# Design review: an antibody Fv against a papain-type peptidase from *Cuscuta epithymum*

The target is the peptidase C1A papain C-terminal domain-containing protein from *Cuscuta epithymum*.

Target sequence: MHDAGSCWAFSAVAAVETLLWLKINHRLVNLSEQVILNCGVAFSSSGCTGDQFSVAFDVVQQIGIPSDEFFPYLGGSKGSCDLKTIAAVGYKIGGYTEIQGSPRERAVLDVVRNQPVSVSINGGTHNFQHYKGDIFDDPSCSASPEDQNHGVTIVGFGTSNNGKKYWKVKNSWGKTWGEDGYMRIARDQGRCGIATEAYYPNGPI

Parent antibody Fv, with heavy and light chains each numbered sequentially: VH: EVQLLESGGDLIQPGGSLRLSCAASGVTIVRKEMSWVRQAPGKGLEWVSIIDYGGSTYYADSVKGRFTISRDNSKNTLYLQMHSLRAEDTAVYYCARPYASAKNRVWGKGTTVTVSS VL: DIVMTQSPSFLSASVGDRVTITCRASQGLDMAVAWYQQKPGKAPKLLIQAMLFLASGVPSRFSGSGSGTEFTLTISSLQPEDFATYYCQQTYSYRTTFGQGTKVEIK

Co-folded model of the target and the binder:
Amino acid sequence: MHDAGSCWAFSAVAAVETLLWLKINHRLVNLSEQVILNCGVAFSSSGCTGDQFSVAFDVVQQIGIPSDEFFPYLGGSKGSCDLKTIAAVGYKIGGYTEIQGSPRERAVLDVVRNQPVSVSINGGTHNFQHYKGDIFDDPSCSASPEDQNHGVTIVGFGTSNNGKKYWKVKNSWGKTWGEDGYMRIARDQGRCGIATEAYYPNGPI
Amino acid sequence: EVQLLESGGDLIQPGGSLRLSCAASGVTIVRKEMSWVRQAPGKGLEWVSIIDYGGSTYYADSVKGRFTISRDNSKNTLYLQMHSLRAEDTAVYYCARPYASAKNRVWGKGTTVTVSS
Amino acid sequence: DIVMTQSPSFLSASVGDRVTITCRASQGLDMAVAWYQQKPGKAPKLLIQAMLFLASGVPSRFSGSGSGTEFTLTISSLQPEDFATYYCQQTYSYRTTFGQGTKVEIK
Repeated sequence: MHDAGSCWAFSAVAAVETLLWLKINHRLVNLSEQVILNCGVAFSSSGCTGDQFSVAFDVVQQIGIPSDEFFPYLGGSKGSCDLKTIAAVGYKIGGYTEIQGSPRERAVLDVVRNQPVSVSINGGTHNFQHYKGDIFDDPSCSASPEDQNHGVTIVGFGTSNNGKKYWKVKNSWGKTWGEDGYMRIARDQGRCGIATEAYYPNGPI
Repeated sequence: EVQLLESGGDLIQPGGSLRLSCAASGVTIVRKEMSWVRQAPGKGLEWVSIIDYGGSTYYADSVKGRFTISRDNSKNTLYLQMHSLRAEDTAVYYCARPYASAKNRVWGKGTTVTVSS
Repeated sequence: DIVMTQSPSFLSASVGDRVTITCRASQGLDMAVAWYQQKPGKAPKLLIQAMLFLASGVPSRFSGSGSGTEFTLTISSLQPEDFATYYCQQTYSYRTTFGQGTKVEIK
């Protein structure tokens, strides 16, 4: 998997898939991350940008995103951006918002009550990469904005029996990682810099 | 909404130094591309410098070695440190996001640098 | 650096005219071209991003087109507020260079 564009694309797509499920027909539609990779150049340089979520959502808003069966994932390799085909069969969003406010995790909570939120995170530490379960609360996981190297989707939140607040996070490293591909991570602690950068798609057109 | 606000422009003698600031709101500028563009009186737009998402810096040949772009994550602020200023550096300096985010593609209102004796 | 050559440098036109401004790049840019409008004393205003897509609030009389190394901004029916200077910009590389500008003046 190519590390610069793929994880952010998966997070953005997961947020759009969930929005479509919530707002339209309650049908599961697997959308094409490959279209994000192929068409992202229209909204960024020929390389990766630090504005990966906004680029991904720009593609969905301006060009559209079809189901994965039309444009299957190529393992991180870029393909061509076929505007005519994508426009004919793709779904669009009305826009997107970068969450602002202080404390940032409180602002994110207000949105997560109603829909998922794509966030950057420090996913590069040994303990994060080998996470197996329970609420992740490793203070050695840097919260520095410079260390934000991974994109995930916050899909829920909760409080454990002993009062520990957490986010429920969907990762893109398969079901053998964490809790069936999900993570519970400490909430309101700034852990791993979660929510330093947070985006959500705005309703359908 | 995204806003960029430049400051630090001044009247300065040739050979002098000046630091421009660009305060950003509505967007987190760390690990995002940010640029400076200038416009001399009566002239066109001239790209000056960019910092990429990984922190690498790039400069127009006319300013290379004299200007340094940087950012301060804690203040969400972009800087342009200018040394050895020349008359031809006289311009309005704009802070801009060069890459396309539909909501984030904005320019500041500019800050004026005048280099004269 | 990628050189953006803009033509014409000046254009005299009347309200209602169709106006076409061309920008030629020294290499292929795919869709990485933006167009700006600038009025005296003001910051540039984005009109078109990614060759084709109108920025929010930009009237539909503006359109962008192109392929390869040649890119065009078209104003289908010139209005009084459209008399301004127009710039193309390549965003293909981090050294994001501009065309020299086209001043559109009232005839």

The structures and the outcomes below are all computed, each effect coming from a comparison of modelled interfaces, and none has been measured.

## 1. Heavy S101I/light A50M

Here is the predicted call for heavy S101I in CDR-H3 with light A50M in CDR-L2: binding is far down. In the parent sequence, heavy S101 hydrogen-bonds to target Y96, and light A50 sits against target A42 and F43. The model finds no reliable placement for either new side chain. Isoleucine cannot make the serine's side-chain hydrogen bond, which may contribute, but the mutations came together and the blame can't be divided. The parent sequence stays.

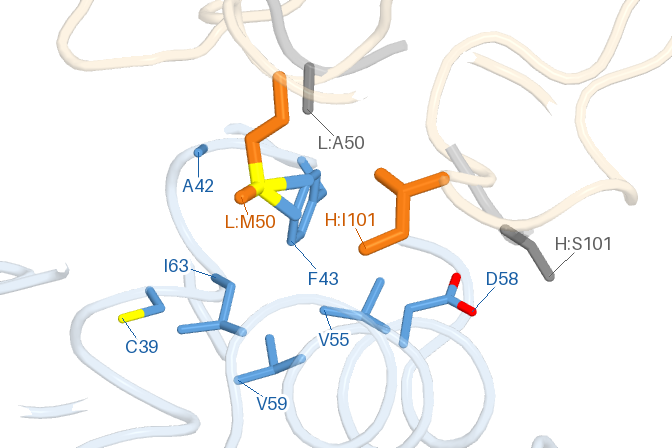
Heavy S101I and light A50M, with the old side chains in gray, the new ones in orange and target residues including A42, F43 and D58 in blue. Only one of the repeated predictions is pictured each time, with dashes for its possible hydrogen bonds; a bond that most other predictions lack is treated as absent in the text.

## 2. Heavy Y99F

With heavy Y99F in place in CDR-H3, the target is predicted to be engaged about as well as by the parent sequence. Y99 rests on target S44 and S45, and F99 does the same. The mutation removes only a hydroxyl, so the likely reading is that the ring supplies most of this contact. Nearby, heavy R31 gains a hydrogen bond to the backbone of P145 and a salt bridge with E197, with no clear benefit overall. The parent sequence is unchanged.

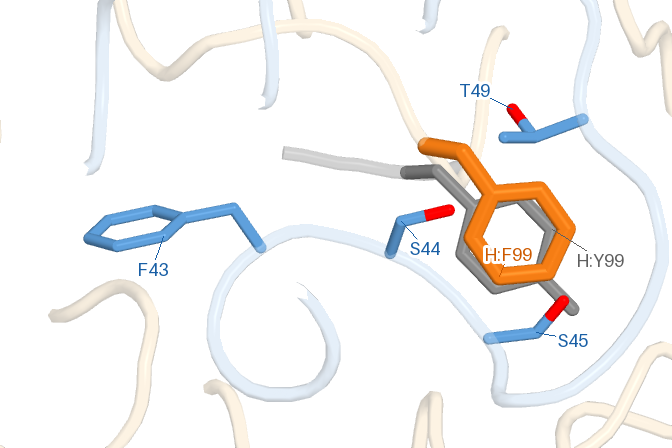
Heavy Y99F beside target residues F43, S44, S45 and T49.

## 3. Heavy K103Q

Tried heavy K103Q, late in CDR-H3; binding to the target rises, per model. In the parent sequence, K103 only grazes target Y96. Q103 forms a hydrogen bond to the backbone of that same residue. Glutamine's uncharged, polar amide is well suited to such a bond, which plausibly accounts for the gain. K103Q is carried forward, and the parent sequence now includes it.

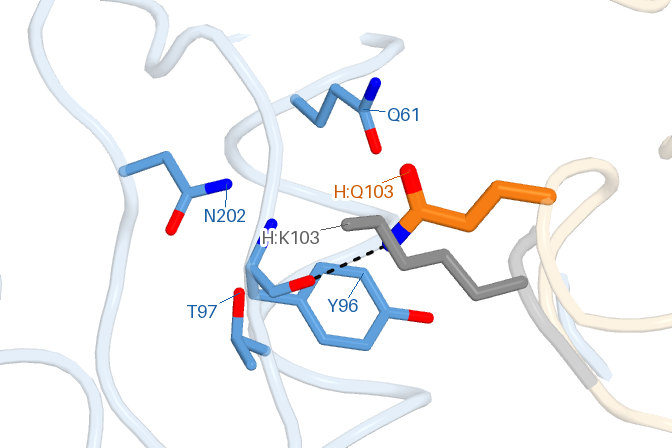
Heavy K103Q beside target residues Q61, Y96, T97 and N202.

## 4. Heavy R31K/S101A

Predicted effect on affinity, heavy R31K in CDR-H1 with heavy S101A in CDR-H3: strongly detrimental. R31 is busy in the parent sequence: it hydrogen-bonds to target S120 and to the backbone of Q148, lies against Q148, and forms a salt bridge with E197. S101 contacts D58 and hydrogen-bonds to Y96. With both mutated, neither residue has a trustworthy modelled position. Lysine keeps the positive charge, while alanine loses the serine's hydroxyl, so the second change may matter more, but the pair doesn't settle it. Both are dropped.

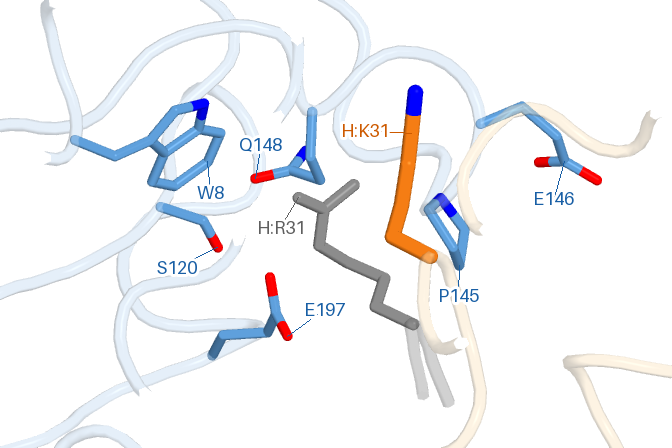
Heavy R31K beside target residues that include S120, Q148 and E197.

## 5. Heavy E33S/light F53Q

Here is the predicted call for heavy E33S in CDR-H1 with light F53Q in CDR-L2: binding is far down. E33 makes no lasting contact with the target in the parent sequence, whereas light F53 packs against target F43, Q62 and I63. The altered interface can't be placed with confidence. Putting a polar glutamine where a phenylalanine met F43 and I63 is a plausible cause, though E33S was not tested separately. The parent sequence stands.

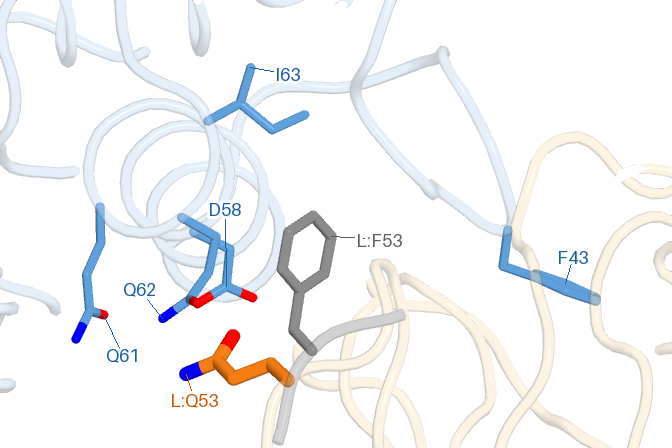
Light F53Q beside target residues F43, D58, Q61, Q62 and I63.

## 6. Heavy Y99H/light A32V

With heavy Y99H in CDR-H3 and light A32V in CDR-L1 in place, the target is predicted to be engaged about as well as by the parent sequence. Y99 makes only light contact with target F43 and S44 here; H99 packs on F43, S44 and S45 and hydrogen-bonds to the backbone of S45. Light V32 fills in against V41, which A32 hardly reached. Heavy E33 and light Y94 also pick up contacts with S45. The contacts don't explain why so many additions bring no predicted gain. Neither mutation is kept.

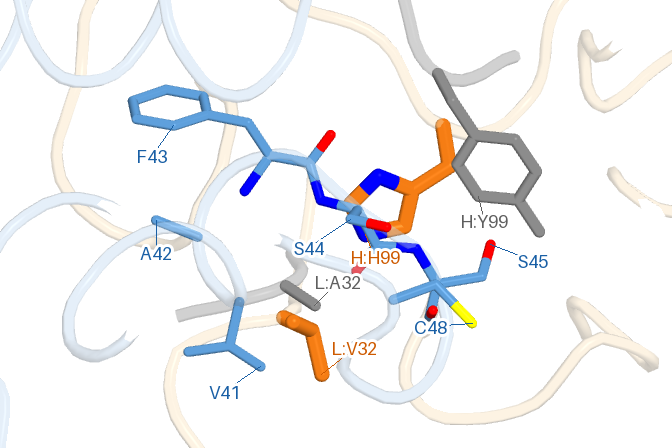
Heavy Y99H and light A32V beside target residues including V41, F43, S44 and S45.

## 7. Heavy K32I/R97F

Tried heavy K32I in CDR-H1 with heavy R97F in CDR-H3; binding to the target drops sharply, per model. K32 forms salt bridges with target E98 and E197 in the parent sequence, while R97 has no stable partner. After the change, the model no longer offers a dependable pose for either position. Isoleucine can't pair with two acidic residues, so losing that charge is the likelier problem, although R97F remains a possible contributor. The parent sequence is retained.

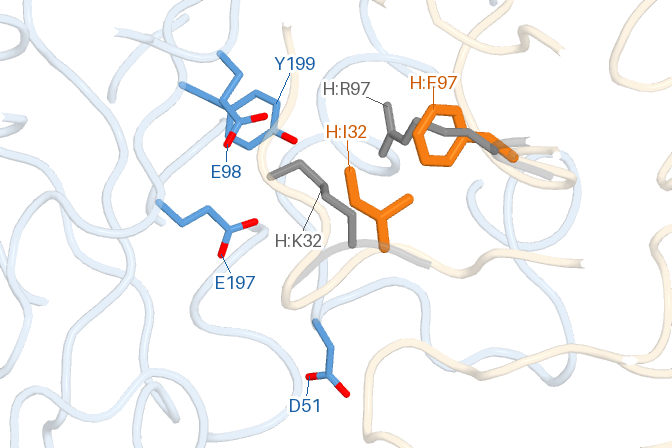
Heavy K32I and R97F beside target residues D51, E98, E197 and Y199.

## 8. Light Y92D

Predicted effect on affinity, light Y92D in CDR-L3: none expected. Y92 has no settled contact with the target in the parent sequence, and D92 merely brushes S45. Elsewhere, heavy Y53 gains packing on Q52, but heavy R31 loses its contacts with Q148, and heavy Q103 loses its hydrogen bond to the backbone of Y96. A position with so little contact to lose would be expected to tolerate change. The mutation is not carried forward.

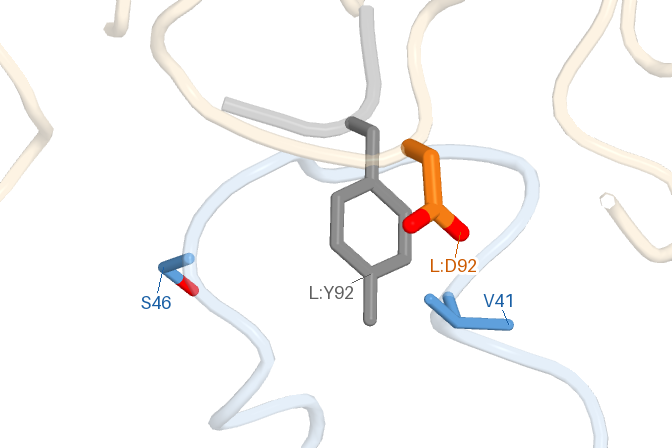
Light Y92D beside target residues V41 and S46.

## 9. Heavy R31D

Here is the predicted call for heavy R31D in CDR-H1: binding is far down. This is a single mutation, so the effect belongs to position 31. Arginine's hydrogen bonds to S120 and the Q148 backbone, its packing on Q148 and its salt bridge with E197 all give way to an interface the model can't place reliably. Aspartate brings a negative charge towards the acidic E197, and repulsion is the probable reason. The parent sequence keeps R31.

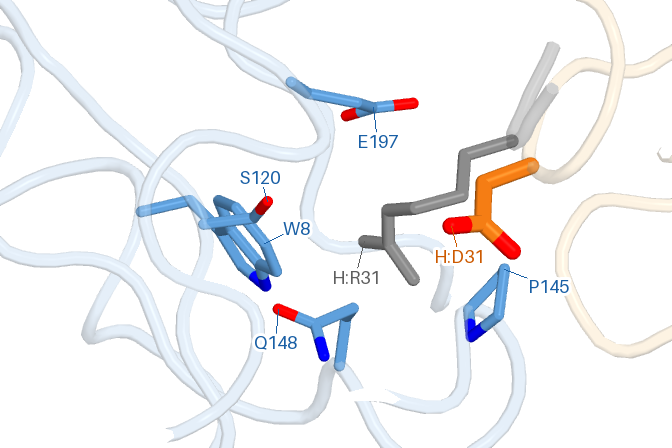
Heavy R31D beside target residues W8, S120, P145, Q148 and E197.

## 10. Heavy V27S/S101I

With heavy V27S in CDR-H1 and heavy S101I in CDR-H3 in place, the target is predicted to be engaged far worse than by the parent sequence. V27 has only slight contact with target E98 and Q100. S101 does more, touching D58 and hydrogen-bonding to Y96. Neither replacement gets a credible modelled position. Isoleucine again lacks the polar group that serine offers Y96, which is the likelier fault, but V27S can't be cleared. Both mutations are set aside.

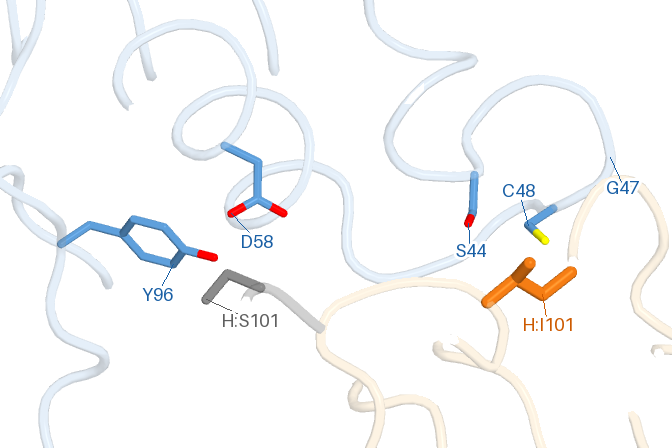
Heavy S101I laid onto the earlier design's pose, beside target residues S44, G47, C48, D58 and Y96.

## 11. Light S93Q

Tried light S93Q in CDR-L3; binding to the target holds about steady, per model. S93 has no consistent contact with the target, and the longer Q93 achieves only a marginal touch on S45. The extra length and polarity seem to find nothing firm to hold, which fits the flat result. The parent sequence is unchanged.

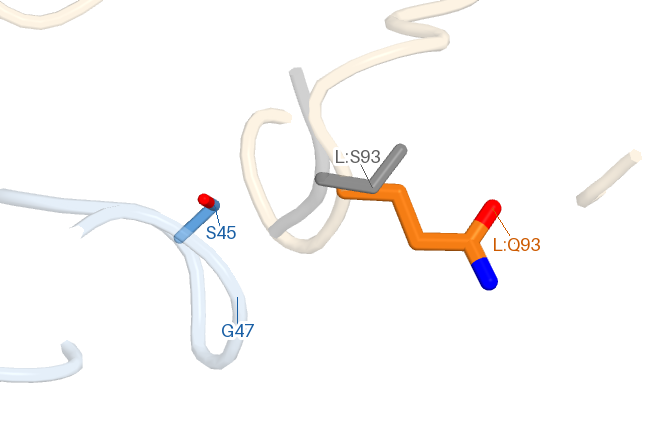
Light S93Q beside target residues S45 and G47.

## 12. Heavy Y53F/S101T

Predicted effect on affinity, heavy Y53F in CDR-H2 with heavy S101T in CDR-H3: none expected, or close to it. Y53 hydrogen-bonds to the backbone of target T49 and packs on G50; F53 gives up the bond but packs on both residues. T101 keeps the hydrogen bond to Y96 and adds packing on S54 and Y96 to the existing contact with D58. Threonine retains a hydroxyl, which probably explains why this change at 101 is tolerated. Neither mutation is adopted.

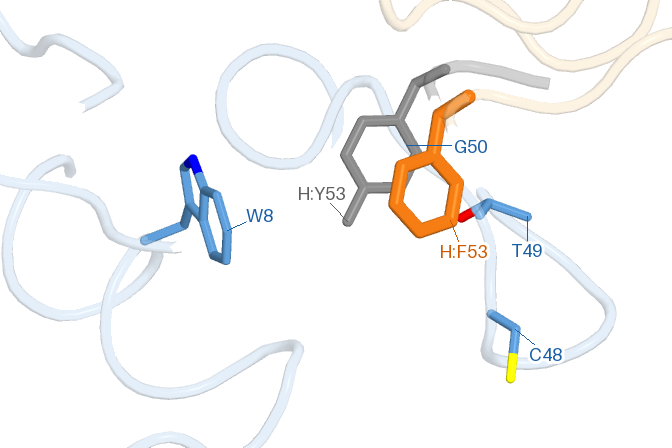
Heavy Y53F beside target residues W8, C48, T49 and G50.

## 13. Heavy R97Y/Y99L

Here is the predicted call for heavy R97Y/Y99L, both in CDR-H3: binding is roughly flat. Position 97 has no steady target contact before or after. L99 packs on S45, where Y99 had only light contact with F43 and S44. Heavy Y53 gains packing on Q52 and light Y94 on S46, while heavy K32 loses its salt bridge with E197 and heavy Q103 its bond to the Y96 backbone. These gains and losses may offset one another. The parent sequence stays.

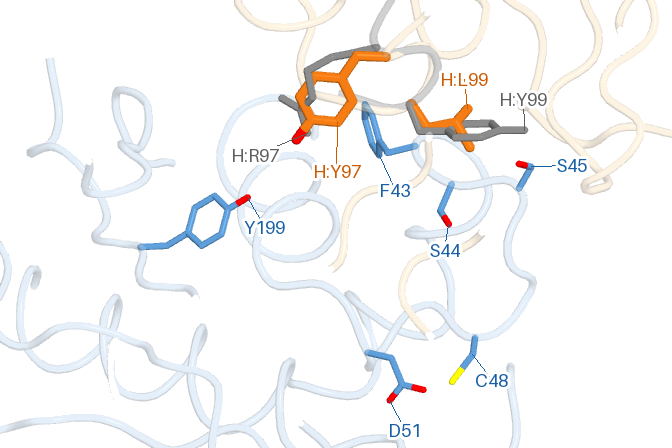
Heavy Y99L and R97Y beside target residues including F43, S44, S45 and D51.

## 14. Heavy Y53R/light D30E

With heavy Y53R in CDR-H2 and light D30E in CDR-L1 in place, the target is predicted to be engaged better than by the parent sequence. R53 replaces the tyrosine's contacts at T49 and G50 with salt bridges to D51 and E197, a hydrogen bond to the D51 backbone and packing on Q52. Light D30 barely met V41; E30 packs on it and forms a salt bridge with K78. Heavy K32 loses its salt bridge with E197. Both new side chains meet opposite charges, a likely source of the gain, though their shares are unknown. Both join the parent sequence.

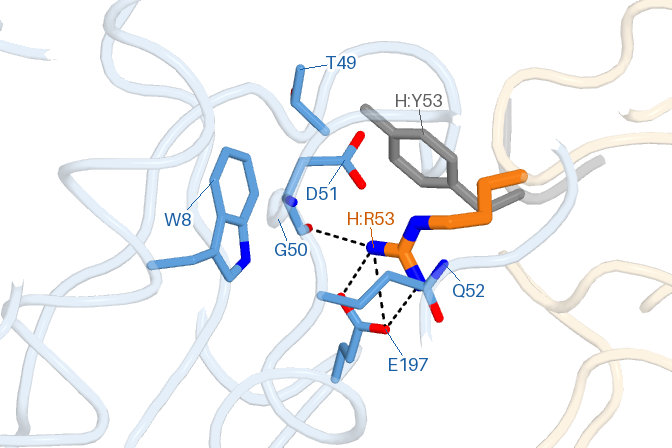
Heavy Y53R beside target residues including T49, D51, Q52 and E197.

## 15. Heavy Y99K

Tried heavy Y99K in CDR-H3; binding to the target holds about steady, per model. Y99 packs on S45 in the new parent sequence. K99 leaves that contact and hydrogen-bonds to S54 instead. Heavy E33 gains a hydrogen bond to S46, and light Y94 loses its packing on S45. One polar contact seems to stand in for the lost packing. Y99 remains.

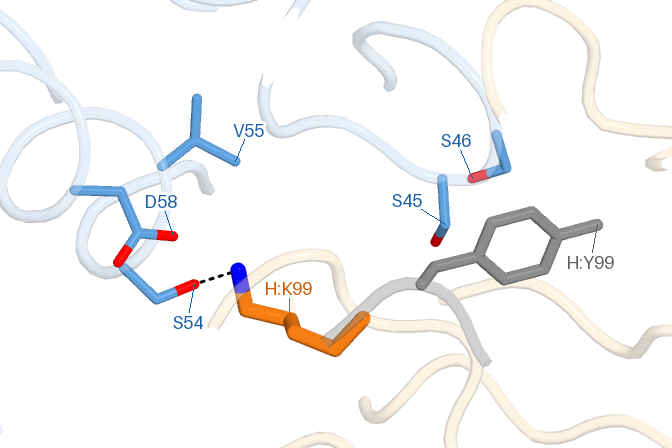
Heavy Y99K beside target residues S45, S46, S54, V55 and D58.

## 16. Heavy Y99H

Predicted effect on affinity, heavy Y99H in CDR-H3, now on its own: essentially none expected. H99 keeps the packing on S45 and adds a hydrogen bond to it, while light Y94 gains a backbone-to-backbone hydrogen bond with the same residue. Histidine is also aromatic and polar, so it may simply be a near-equivalent of tyrosine here. The parent sequence is unchanged.

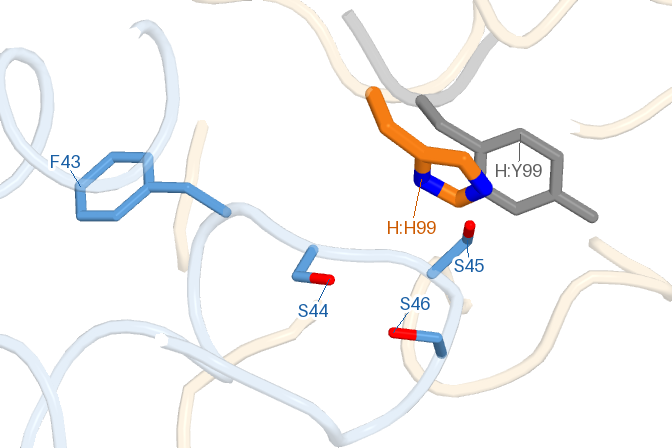
Heavy Y99H beside target residues F43, S44, S45 and S46.

## 17. Heavy T28E/R31M

Here is the predicted call for heavy T28E/R31M, both in CDR-H1: binding is up. T28 only skims E98, Q100 and R104, whereas E28 forms a salt bridge with R104. M31 gives up arginine's salt bridge with E197 and its hydrogen bonds to the P145 and Q148 backbones, keeping packing on Q148 and E197. Light Y94 loses its contact with S45. The new charge pair at R104 is a plausible source of improvement, but the effect of R31M alone is unknown. Both mutations are carried forward.

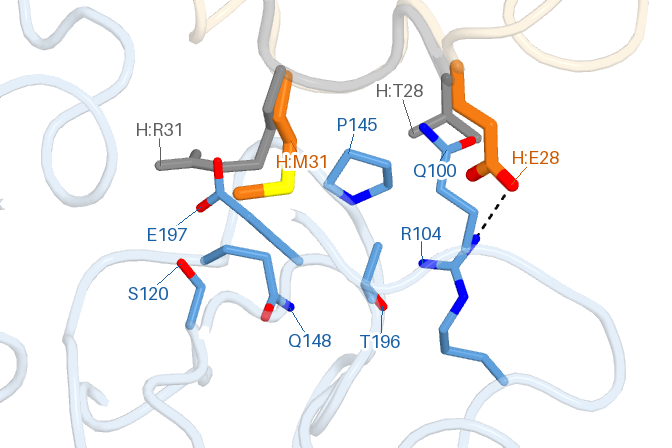
Heavy R31M and T28E beside target residues including R104, P145, Q148 and E197.

## The resulting design

The best design carries heavy T28E, R31M, Y53R and K103Q with light D30E, and is predicted to bind far better than the starting antibody.

Final antibody Fv: VH: EVQLLESGGDLIQPGGSLRLSCAASGVEIVMKEMSWVRQAPGKGLEWVSIIDRGGSTYYADSVKGRFTISRDNSKNTLYLQMHSLRAEDTAVYYCARPYASAQNRVWGKGTTVTVSS VL: DIVMTQSPSFLSASVGDRVTITCRASQGLEMAVAWYQQKPGKAPKLLIQAMLFLASGVPSRFSGSGSGTEFTLTISSLQPEDFATYYCQQTYSYRTTFGQGTKVEIK

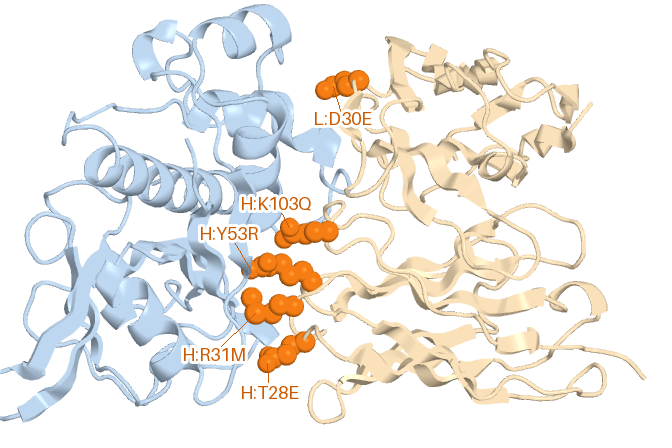
The whole final complex, with the target in pale blue, the binder in pale orange and the side chains that differ from the start as orange spheres.

## What this target wants from a binder

The predictions favor a heavy chain that matches charge with charge. Positive side chains at 32 and 53 suit the acidic E98, E197 and D51, and a negative one at 28 suits R104. In the final model, K32 pairs with E98 and R53 with E197. Avoid an acid at heavy 31, near E197. Arginine is not essential there, since methionine is accepted alongside T28E.

At heavy 101, keep a small side chain with a hydroxyl to bond Y96: serine and threonine fit, while alanine and isoleucine appear only in pairs that fare far worse. Glutamine is favored at 103, though its bond to the Y96 backbone comes and goes without a clear change in outcome. Heavy 99 is permissive, taking aromatic, aliphatic or charged side chains near S45, so it is a poor place to seek large gains.

On the light chain, M31, A50 and F53 cover a largely greasy patch of A42, F43, I63 and L83. The predictions favor keeping F53 hydrophobic and A50 small, with the caution that both were only tested in pairs. Glutamate at light 30 reaches K78 and V41, and probably helps. Light 92 and 93 have little predicted influence.